# Supplementary Note: Sequence Changes in a Four-Helix Minibinder Against a YCII-Related Domain Protein

## The target and its binding site

The target was the YCII-related domain-containing protein from Oceanicola sp. D3, and the sequence used may be one domain of it. The binder was a 94-residue helical minibinder. Every structure described here is a model, and every statement about binding is a prediction read from the modelled interface, not a laboratory measurement.

Target sequence: MTAPIPTKRSATRKSQPLPRSASRSMTLTWRERSRKCWHDHSTHRAWPMKIWALISKPLVEREAYLHRLPEHLARQAELEAQGVLLAAGPLLDVEGNKTGAGLMLLRAETAEAAHDIAAEDPLHKDGFRSFELSEWTLKEGTLLAAFGCEPRGQ

Starting binder sequence: DRRRRQRRRAIRRTVRILLRRLRRSGRDDADNRRLRRLLRRLRRAVGDEDVDDRAIRRLARAIARFLEERFPPRDDPELYGIMQSLYYVYSDNF

The two are predicted to dock like this:
Amino acid sequence: MTAPIPTKRSATRKSQPLPRSASRSMTLTWRERSRKCWHDHSTHRAWPMKIWALISKPLVEREAYLHRLPEHLARQAELEAQGVLLAAGPLLDVEGNKTGAGLMLLRAETAEAAHDIAAEDPLHKDGFRSFELSEWTLKEGTLLAAFGCEPRGQ
Amino acid sequence: DRRRRQRRRAIRRTVRILLRRLRRSGRDDADNRRLRRLLRRLRRAVGDEDVDDRAIRRLARAIARFLEERFPPRDDPELYGIMQSLYYVYSDNF
Repeated sequence: MTAPIPTKRSATRKSQPLPRSASRSMTLTWRERSRKCWHDHSTHRAWPMKIWALISKPLVEREAYLHRLPEHLARQAELEAQGVLLAAGPLLDVEGNKTGAGLMLLRAETAEAAHDIAAEDPLHKDGFRSFELSEWTLKEGTLLAAFGCEPRGQ
Repeated sequence: DRRRRQRRRAIRRTVRILLRRLRRSGRDDADNRRLRRLLRRLRRAVGDEDVDDRAIRRLARAIARFLEERFPPRDDPELYGIMQSLYYVYSDNF
């Protein structure tokens, strides 16, 4: 607890009545906190939805597939609206250089569903880019609540 | 050169897709009409070899910002995604 966060800027203190985030108490499990939120008749994605890390890399120069970006990005926006695309963005190397690679985080129940989602991207389907798919087991961190994931252990 | 032609072709295709979608949109208001006018201006600029790519990039980005501000993503996610391609034609990433 420090004055720097709350007193120097005050705003951070905690305009932060973020008791849930500042409290790392284990009195309520992730599932219990989620259930409390849903007691008001909302629906949430049911466990066990998994998260998949997809690494996409170019096979040709970027300019060769620019004409397919409208379809790709329209699809990405639809996947985001459906709650399937959790995050996406380019990967830079440790010096901050562009590599052409990108990371996408997808929600899908099975490896087959995740693979189909990736393979149907027009940039992958038409051979402009390749992809590698891995299950990302989100075990801890502040993103658990944001992604609506059930912890896979301690 | 080849990359210049590829970028202009991509923008021209994006404009065609956007114009078709905007004419079929349920929103026939001043923002829709203004966006279509800007897109036709971009199409003309892309087809003019004397217009340099910096001018094309600035116009494409301005159109994309206008669309982003006035056409909420949740109302039409596809339109939003198509618009984002205008930001990315001149990007080195992705």

The site centred on a target helical stretch from Arg62 to Glu78. Its surface was mixed: Leu66, Leu69, Pro70, Leu73, Ala74 and Ala77 offered greasy patches, while Glu61, Glu63, Glu71 and Glu78 supplied negative charge and Arg62 and Arg68 positive charge. Lys98 lay at one edge.

The starting binder met this surface with helix 1, helix 4 and its C-terminal tail. On helix 1, binder Arg2, Arg3, Arg7 and Arg13 paired with target glutamates, and Ala10, Thr14 and Ile17 lay against the greasier surface. On helix 4, Ile82 and Ser85 covered Pro70 and its neighbours. The backbone of the segment from Tyr88 to Phe94 made several hydrogen bonds to target Arg62, and the Phe94 ring rested against His72.

## The start of helix 4

The first variant carried Glu78→Lys. Binder Glu78, near the start of helix 4, lay against target Ala74 and close to target Glu78, a residue of the same charge. The Glu78→Lys variant bound the target about equally well, probably, and the starting design remained the running best. In the model, Lys78 kept the contact with Ala74 and formed a salt bridge with target Glu78, but binder Arg7 lost its salt bridge with target Glu63. One charge pair may simply have been traded for another.

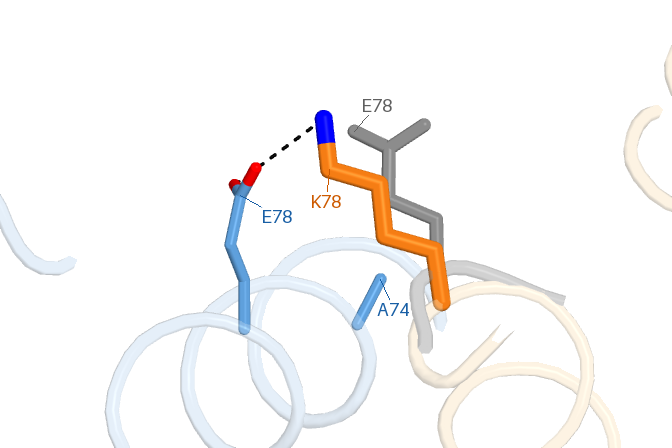
Glu78→Lys in close-up, with the old side chain in gray, the new one in orange and target residues Ala74 and Glu78 in blue. These views use one predicted model apiece and draw its polar contacts as dashes; the description keeps to bonds found in a majority of the models.

The next variant carried Glu78→Leu at the same position, again replacing a side chain that sat between target Ala74 and the like-charged target Glu78. By prediction, this variant should bind the target more tightly than the running best, by a clear margin, and Leu78 was carried forward. The leucine lay against both Ala74 and target Glu78, while neighbouring binder Pro77 lost its contact with target Ala81. Lysine had also removed the like-charge contact without a predicted gain, so the benefit probably owed more to leucine's greasy character beside Ala74 than to relief of repulsion alone.

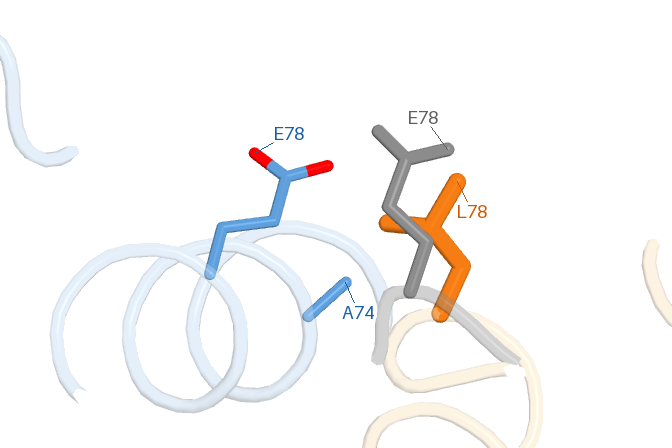
Glu78→Leu in close-up, with target residues Ala74 and Glu78 drawn.

## The C-terminal tail and the loop before helix 4

The next variant carried Asn93→Leu. Binder Asn93, in the C-terminal tail, made only light contact with target Pro90 and Lys98. Following Asn93→Leu, this binder was predicted to bind the target much more weakly, and Asn93 was kept. Leu93 had no lasting contact with the target, and the whole binder shifted. Arg13 newly rested against target His67, but Asp92 came away from Lys98, and Phe94 from Leu69 and His72. The loss of these tail contacts, particularly those of the Phe94 ring, probably outweighed the small gain on helix 1.

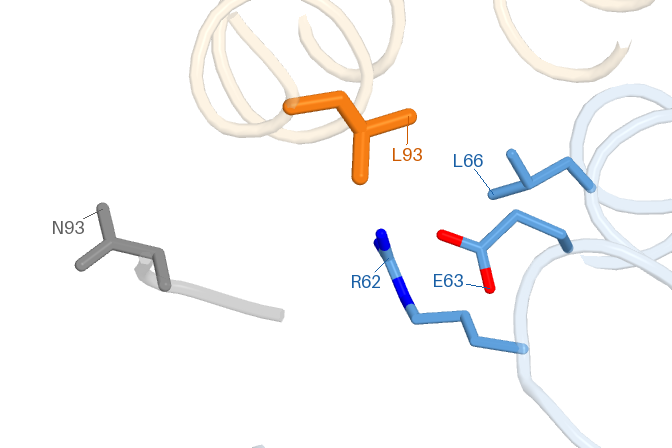
Asn93→Leu, with the old binder laid onto the new pose and target residues Arg62, Glu63 and Leu66 drawn.

Another variant carried Pro72→Ala, in the loop leading into helix 4. Pro72 had no lasting contact with the target. Predicted binding of this binder to the target, given Pro72→Ala, dropped sharply, and the proline stayed. The model no longer placed the binder with confidence, so no new contacts could be read. Since the old residue did not touch the target either, the contacts leave the result unexplained.

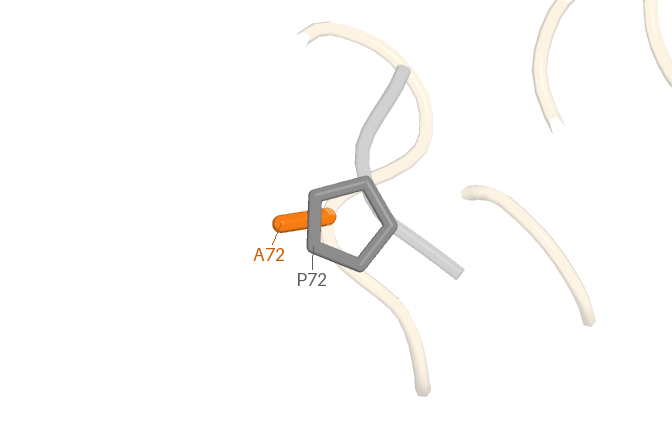
Pro72→Ala, with the variant laid onto the earlier design's pose and no target residue close enough to be drawn.

Three replacements then came together: Gln6→Leu, Ala10→Asn and Asn93→Trp. On helix 1, Gln6 lay against target Glu63, and Ala10 against Leu66 and His67. In the tail, Asn93 still grazed Pro90 and Lys98. Here the trio was predicted to lower binding greatly, and none of it was kept. The binder's placement became uncertain, which hid the contacts of all three new residues. A larger, polar asparagine may have suited the greasy Leu66 surface less well than the small alanine, but the three effects cannot be separated.

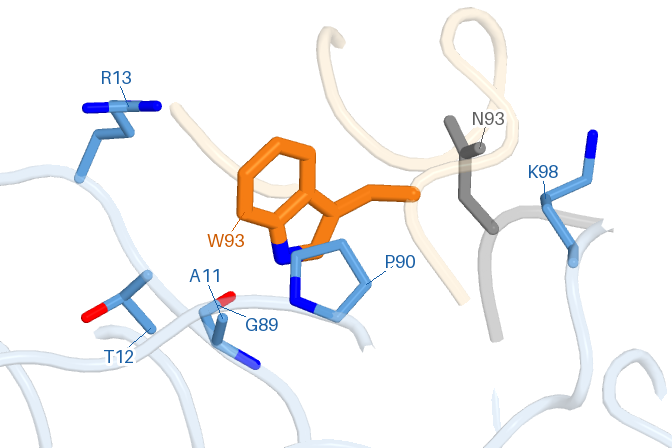
Asn93→Trp in close-up, with target residues Ala11, Thr12, Arg13, Gly89, Pro90 and Lys98 drawn.

The loop before helix 4 was altered again with Asp75→Glu, which kept the negative charge and lengthened the side chain. Asp75 had no lasting contact with the target. When Asp75→Glu was introduced into the running best, predicted binding to the target declined by a large margin, and Asp75 was retained. Once more the modelled placement was not trustworthy. With no contact to compare and the charge unchanged, there is no clear reason for the drop.

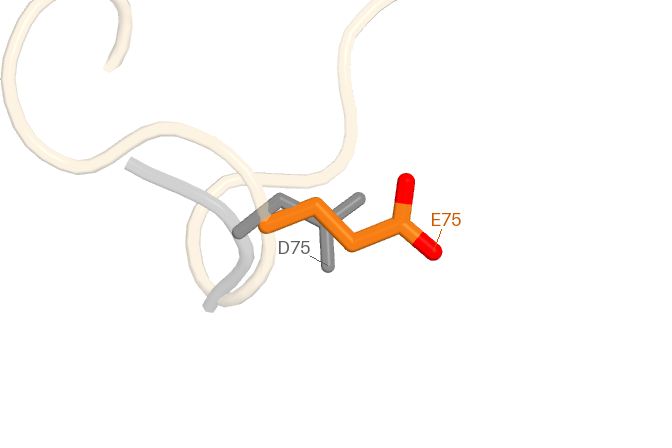
Asp75→Glu, with the variant laid onto the earlier design's pose and no target residue close enough to be drawn.

## Along helix 4, and back to helix 1

The next variant carried Gln84→Leu, midway along helix 4, where Gln84 only brushed target Leu73. The Gln84→Leu variant bound the target worse, probably, and the glutamine stayed. Leu84 brushed Leu73 just as lightly as before. A greasy side chain would seem suited to a leucine neighbour, but the model showed no added contact, and nothing in the interface accounts for the decline.

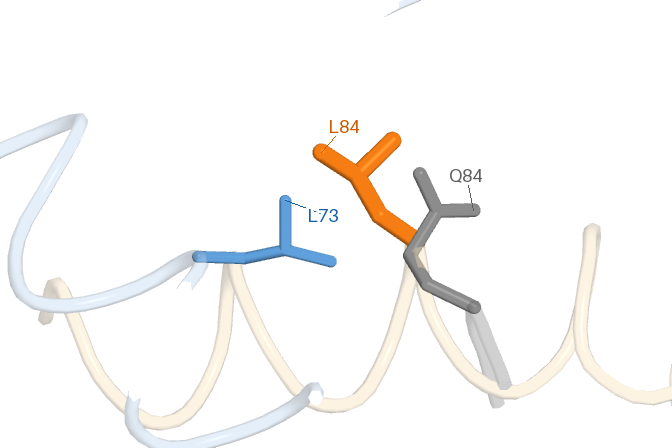
Gln84→Leu in close-up, with target residue Leu73 drawn.

A further variant combined Gln6→Arg and Arg7→Asp on helix 1 with Pro73→Phe in the loop before helix 4. Gln6 lay against target Glu63, Arg7 formed a salt bridge with Glu63 and touched Leu66, and Pro73 lightly met target Trp30. By prediction, this variant should bind the target far less tightly than the running best, so all three original residues remained. No reliable pose emerged from which to read new contacts. Arg7→Asp would place a negative charge where a positive one had paired with Glu63, a plausible contributor, though the other two replacements could also have mattered.

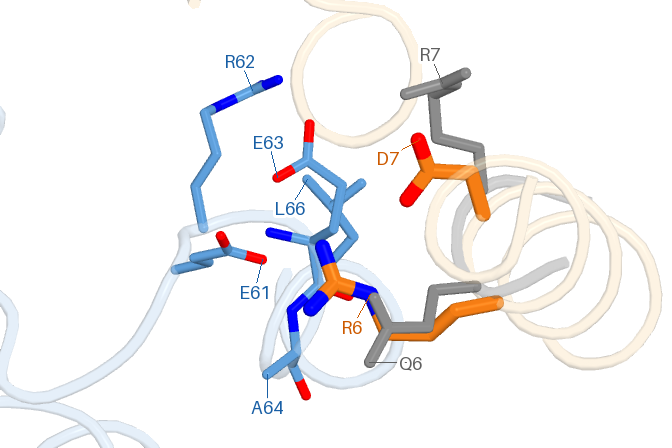
Gln6→Arg and Arg7→Asp, with the variant laid onto the earlier design's pose and target residues Glu61, Arg62, Glu63, Ala64 and Leu66 drawn.

## The two ends of the interface

The next variant joined Arg2→Lys, at the start of helix 1, with Ser91→Gln and Phe94→Glu in the tail. Arg2 formed a salt bridge with target Glu61. Ser91 and Phe94 each made a backbone hydrogen bond to target Arg62, and the Phe94 ring also lay against Leu69 and His72. Following these replacements, this binder was predicted to bind the target much more weakly, and none was adopted. The model could not settle the binder on the target. Replacing an aromatic ring with a charged glutamate beside Leu69 probably cost greasy contact, but the variant does not isolate that effect.

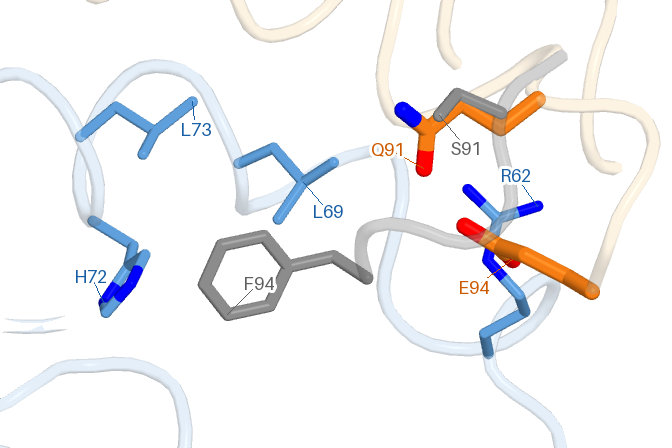
Ser91→Gln and Phe94→Glu, with the variant laid onto the earlier design's pose and target residues Arg62, Leu69, His72 and Leu73 drawn.

The variant that followed carried Val89→Ile, near the end of helix 4. Val89 contributed a backbone hydrogen bond to target Arg62. Predicted binding of this binder to the target, given Val89→Ile, dropped by a large margin, and valine was kept. Ile89 only skimmed Arg62, Leu66 and Leu69, and the backbone hydrogen bond was gone. The binder had shifted, bringing Arg13 against His67. Isoleucine's extra bulk may have been poorly accommodated here, at the expense of that hydrogen bond.

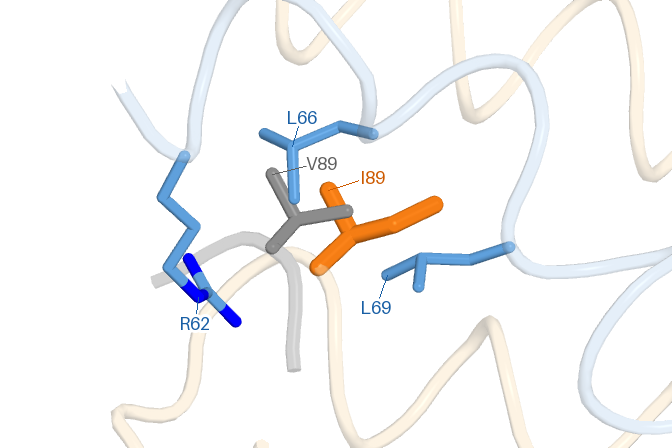
Val89→Ile in close-up, with target residues Arg62, Leu66 and Leu69 drawn.

## The central contacts of helices 1 and 4

Another variant combined Arg13→Gln on helix 1 with Leu78→Ile and Gly81→Asn on helix 4. The Arg13 side chain hydrogen bonded to the backbone of target His67 and formed a salt bridge with Glu71, despite lying near the like-charged Arg68. Leu78 lay against Ala74 and target Glu78, and Gly81 grazed Pro70, Leu73 and Ala74. Here the combination was predicted to lower binding greatly, and the running best was unchanged.

Gln13 merely grazed His67. Ile78 met Ala74 and Ala77, while the Asn81 side chain hydrogen bonded to the backbone of Leu73 and rested against Leu73 and Ala77. The pose shifted, costing the Arg7 salt bridge with Glu63, the Pro77 contact with Ala77 and the Val89 backbone hydrogen bond to Arg62. Losing Arg13's charge pairing with Glu71 probably contributed, but the three replacements cannot be untangled.

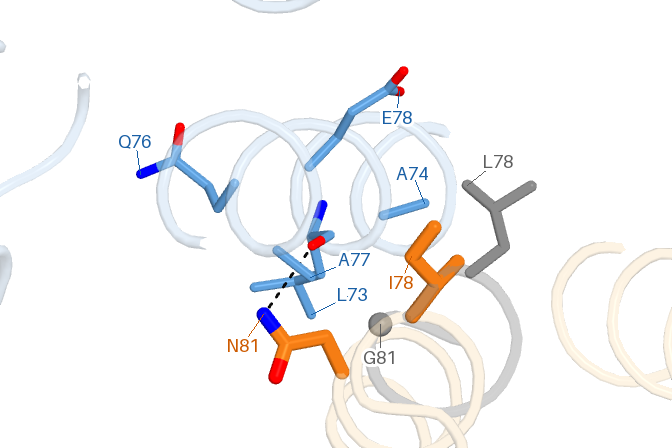
Leu78→Ile and Gly81→Asn in close-up, with target residues Leu73, Ala74, Gln76, Ala77 and Glu78 drawn.

## The loop and helix 4 together

Pro72→Ala, Asp75→Glu and Gln84→Leu, each already tried alone, were next combined. Pro72 and Asp75 had no lasting contact with the target, and Gln84 only brushed Leu73. When the three were introduced into the running best, predicted binding to the target improved clearly, and all were carried forward.

Ala72 and Glu75 still did not touch the target, but Leu84 now lay against both Pro6 and Leu73. The binder had shifted: Arg13 met His67, Pro77 met Ala74 and Tyr80 met Ala77, while Ile17 left Pro70, Pro77 left Ala77 and Leu78 left Ala74. The greasy contacts of Leu84 probably helped in this pose. Since each replacement alone had been predicted to weaken binding, the gain belongs to the combination.

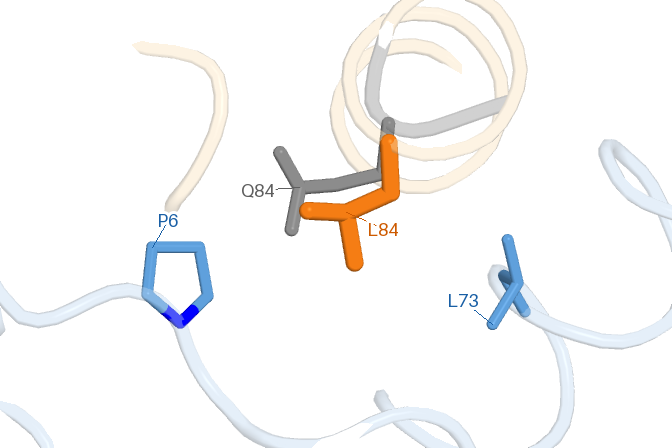
Gln84→Leu, with the old binder laid onto the new pose and target residues Pro6 and Leu73 drawn.

## Helix 1 and the tail in the shifted pose

The new running best was then given Gln6→Pro, Ala10→Ile and Arg74→Asn. Gln6 lay against target Glu63, and Ala10 against Leu66 and His67. In the loop before helix 4, the Arg74 side chain hydrogen bonded to the backbone of target Lys8 and rested against Arg9 and Ser10. This variant bound the target far worse, probably, and was set aside. Its contacts could not be read because the modelled placement was unreliable. Proline commonly disrupts helices, so Gln6→Pro may have disturbed helix 1, but the other replacements may share responsibility.

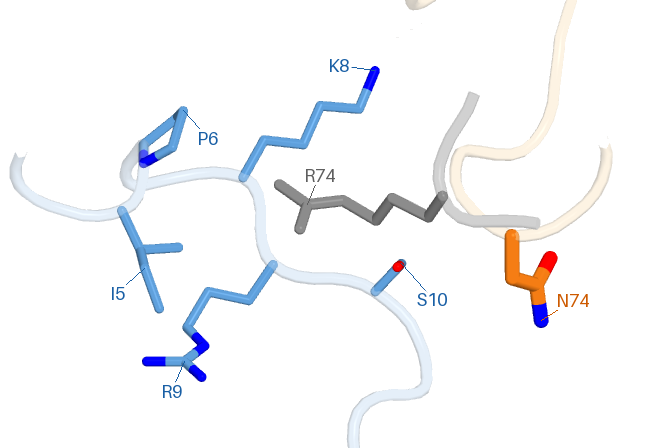
Arg74→Asn, with the variant laid onto the earlier design's pose and target residues Ile5, Pro6, Lys8, Arg9 and Ser10 drawn.

Arg13→Ser came next, alone. Arg13 rested against target His67, hydrogen bonded through its side chain to the His67 backbone, and formed a salt bridge with Glu71, with Arg68 nearby. By prediction, this variant should bind the target less tightly than the running best, a plain loss, so Arg13 stayed. Ser13 only skimmed His67, and the pose moved. The short, uncharged serine could not replace the salt bridge with Glu71, which probably explains much of the decline.

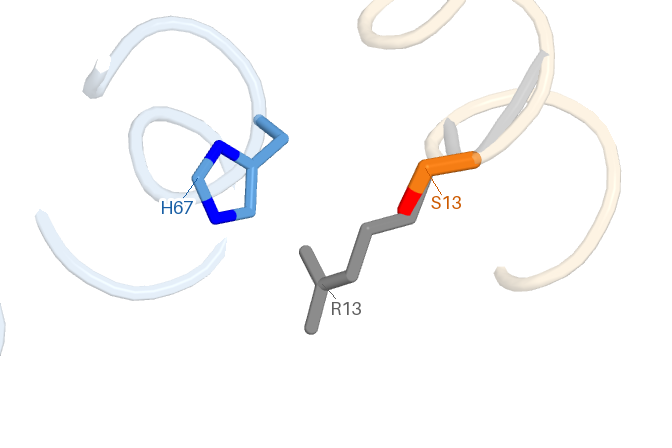
Arg13→Ser, with the old binder laid onto the new pose and target residue His67 drawn.

Leu22→Val followed, further along helix 1, at a residue without lasting target contact. Following Leu22→Val, this binder was predicted to bind the target about as strongly as before, and the running best kept its leucine. Val22 did not touch the target either. The small change in greasy bulk, away from the interface, probably mattered little.

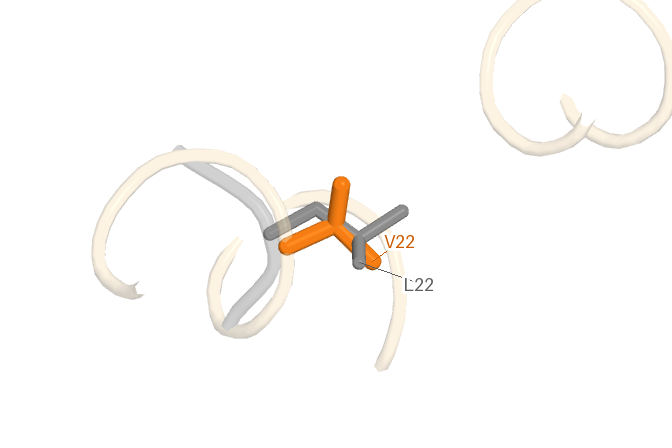
Leu22→Val, with the old binder laid onto the new pose and no target residue close enough to be drawn.

A further variant combined Arg13→Asp with Asn93→Asp and Phe94→Ser. Arg13 still held His67 and Glu71, and Asn93 grazed target Ala3 and Pro4. The Phe94 ring lay against Met1, Thr2, Ala3, Leu69 and His72, while its backbone hydrogen bonded to Arg62. Predicted binding of this binder to the target, given these replacements, dropped plainly, and none was retained.

Asp13 only grazed His67, and neither Asp93 nor Ser94 kept a lasting contact. The pose shifted, bringing Arg7 against Leu66 but costing the Ser91 backbone hydrogen bond to Arg62. Losing the aromatic surface and putting a negative charge near Glu71 probably both hurt, though their shares are unknown.

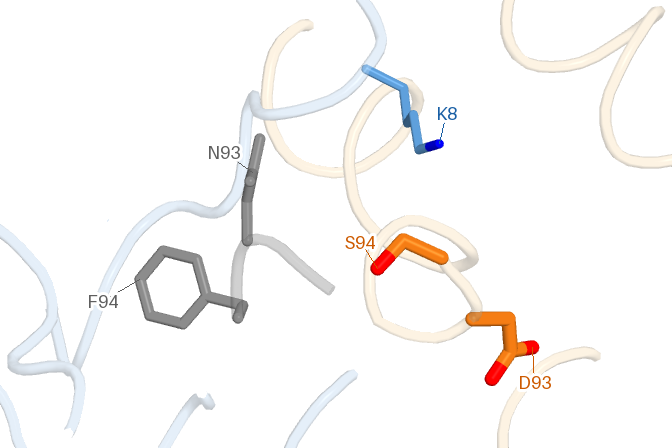
Asn93→Asp and Phe94→Ser, with the old binder laid onto the new pose and target residue Lys8 drawn.

## The overall best design

The best design overall was the one combining Pro72→Ala, Asp75→Glu and Gln84→Leu with the earlier Glu78→Leu. It was predicted to bind far better than the starting design, with a confidently modelled interface.

Final binder sequence: DRRRRQRRRAIRRTVRILLRRLRRSGRDDADNRRLRRLLRRLRRAVGDEDVDDRAIRRLARAIARFLEERFAPREDPLLYGIMLSLYYVYSDNF

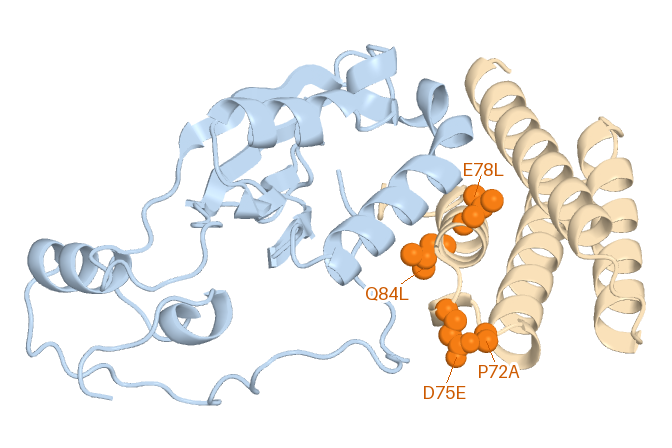
The whole final complex, with the target in pale blue, the binder in pale orange and the side chains that differ from the start as orange spheres.

## What this target wants from a binder

The predictions favor a positively charged helix 1 facing the target's glutamates. Arg13 is the best supported position: serine alone weakened predicted binding, and variants containing glutamine or aspartate there also fell. A long, positive side chain that can reach both Glu71 and the His67 backbone fits best. Arg3 and Arg7 pair with Glu61 and Glu63, so negative charge is best avoided there, although Arg7→Asp was tested only in company. Ala10 fits beside Leu66 and His67, but its larger replacements were likewise never isolated.

On helix 4, the predictions favor leucine over glutamate or lysine at position 78, even though Leu78 has no listed contact in the final pose. Leucine at 84 is favored only alongside Ala72 and Glu75, where it reaches Pro6 and Leu73. Valine at 89 is preferred to isoleucine, with its backbone hydrogen bond to Arg62 intact.

The tail appears to need an aromatic, greasy residue at Phe94, set against Leu69, His72 and the target's first residues. Charged or small polar replacements there accompanied losses, always with other changes. Asn93 is best left alone, since leucine by itself was predicted to be costly. Finally, residues that never touch the target still deserve care: positions 72 and 75 changed the predicted outcome strongly, in directions that depended on their partners.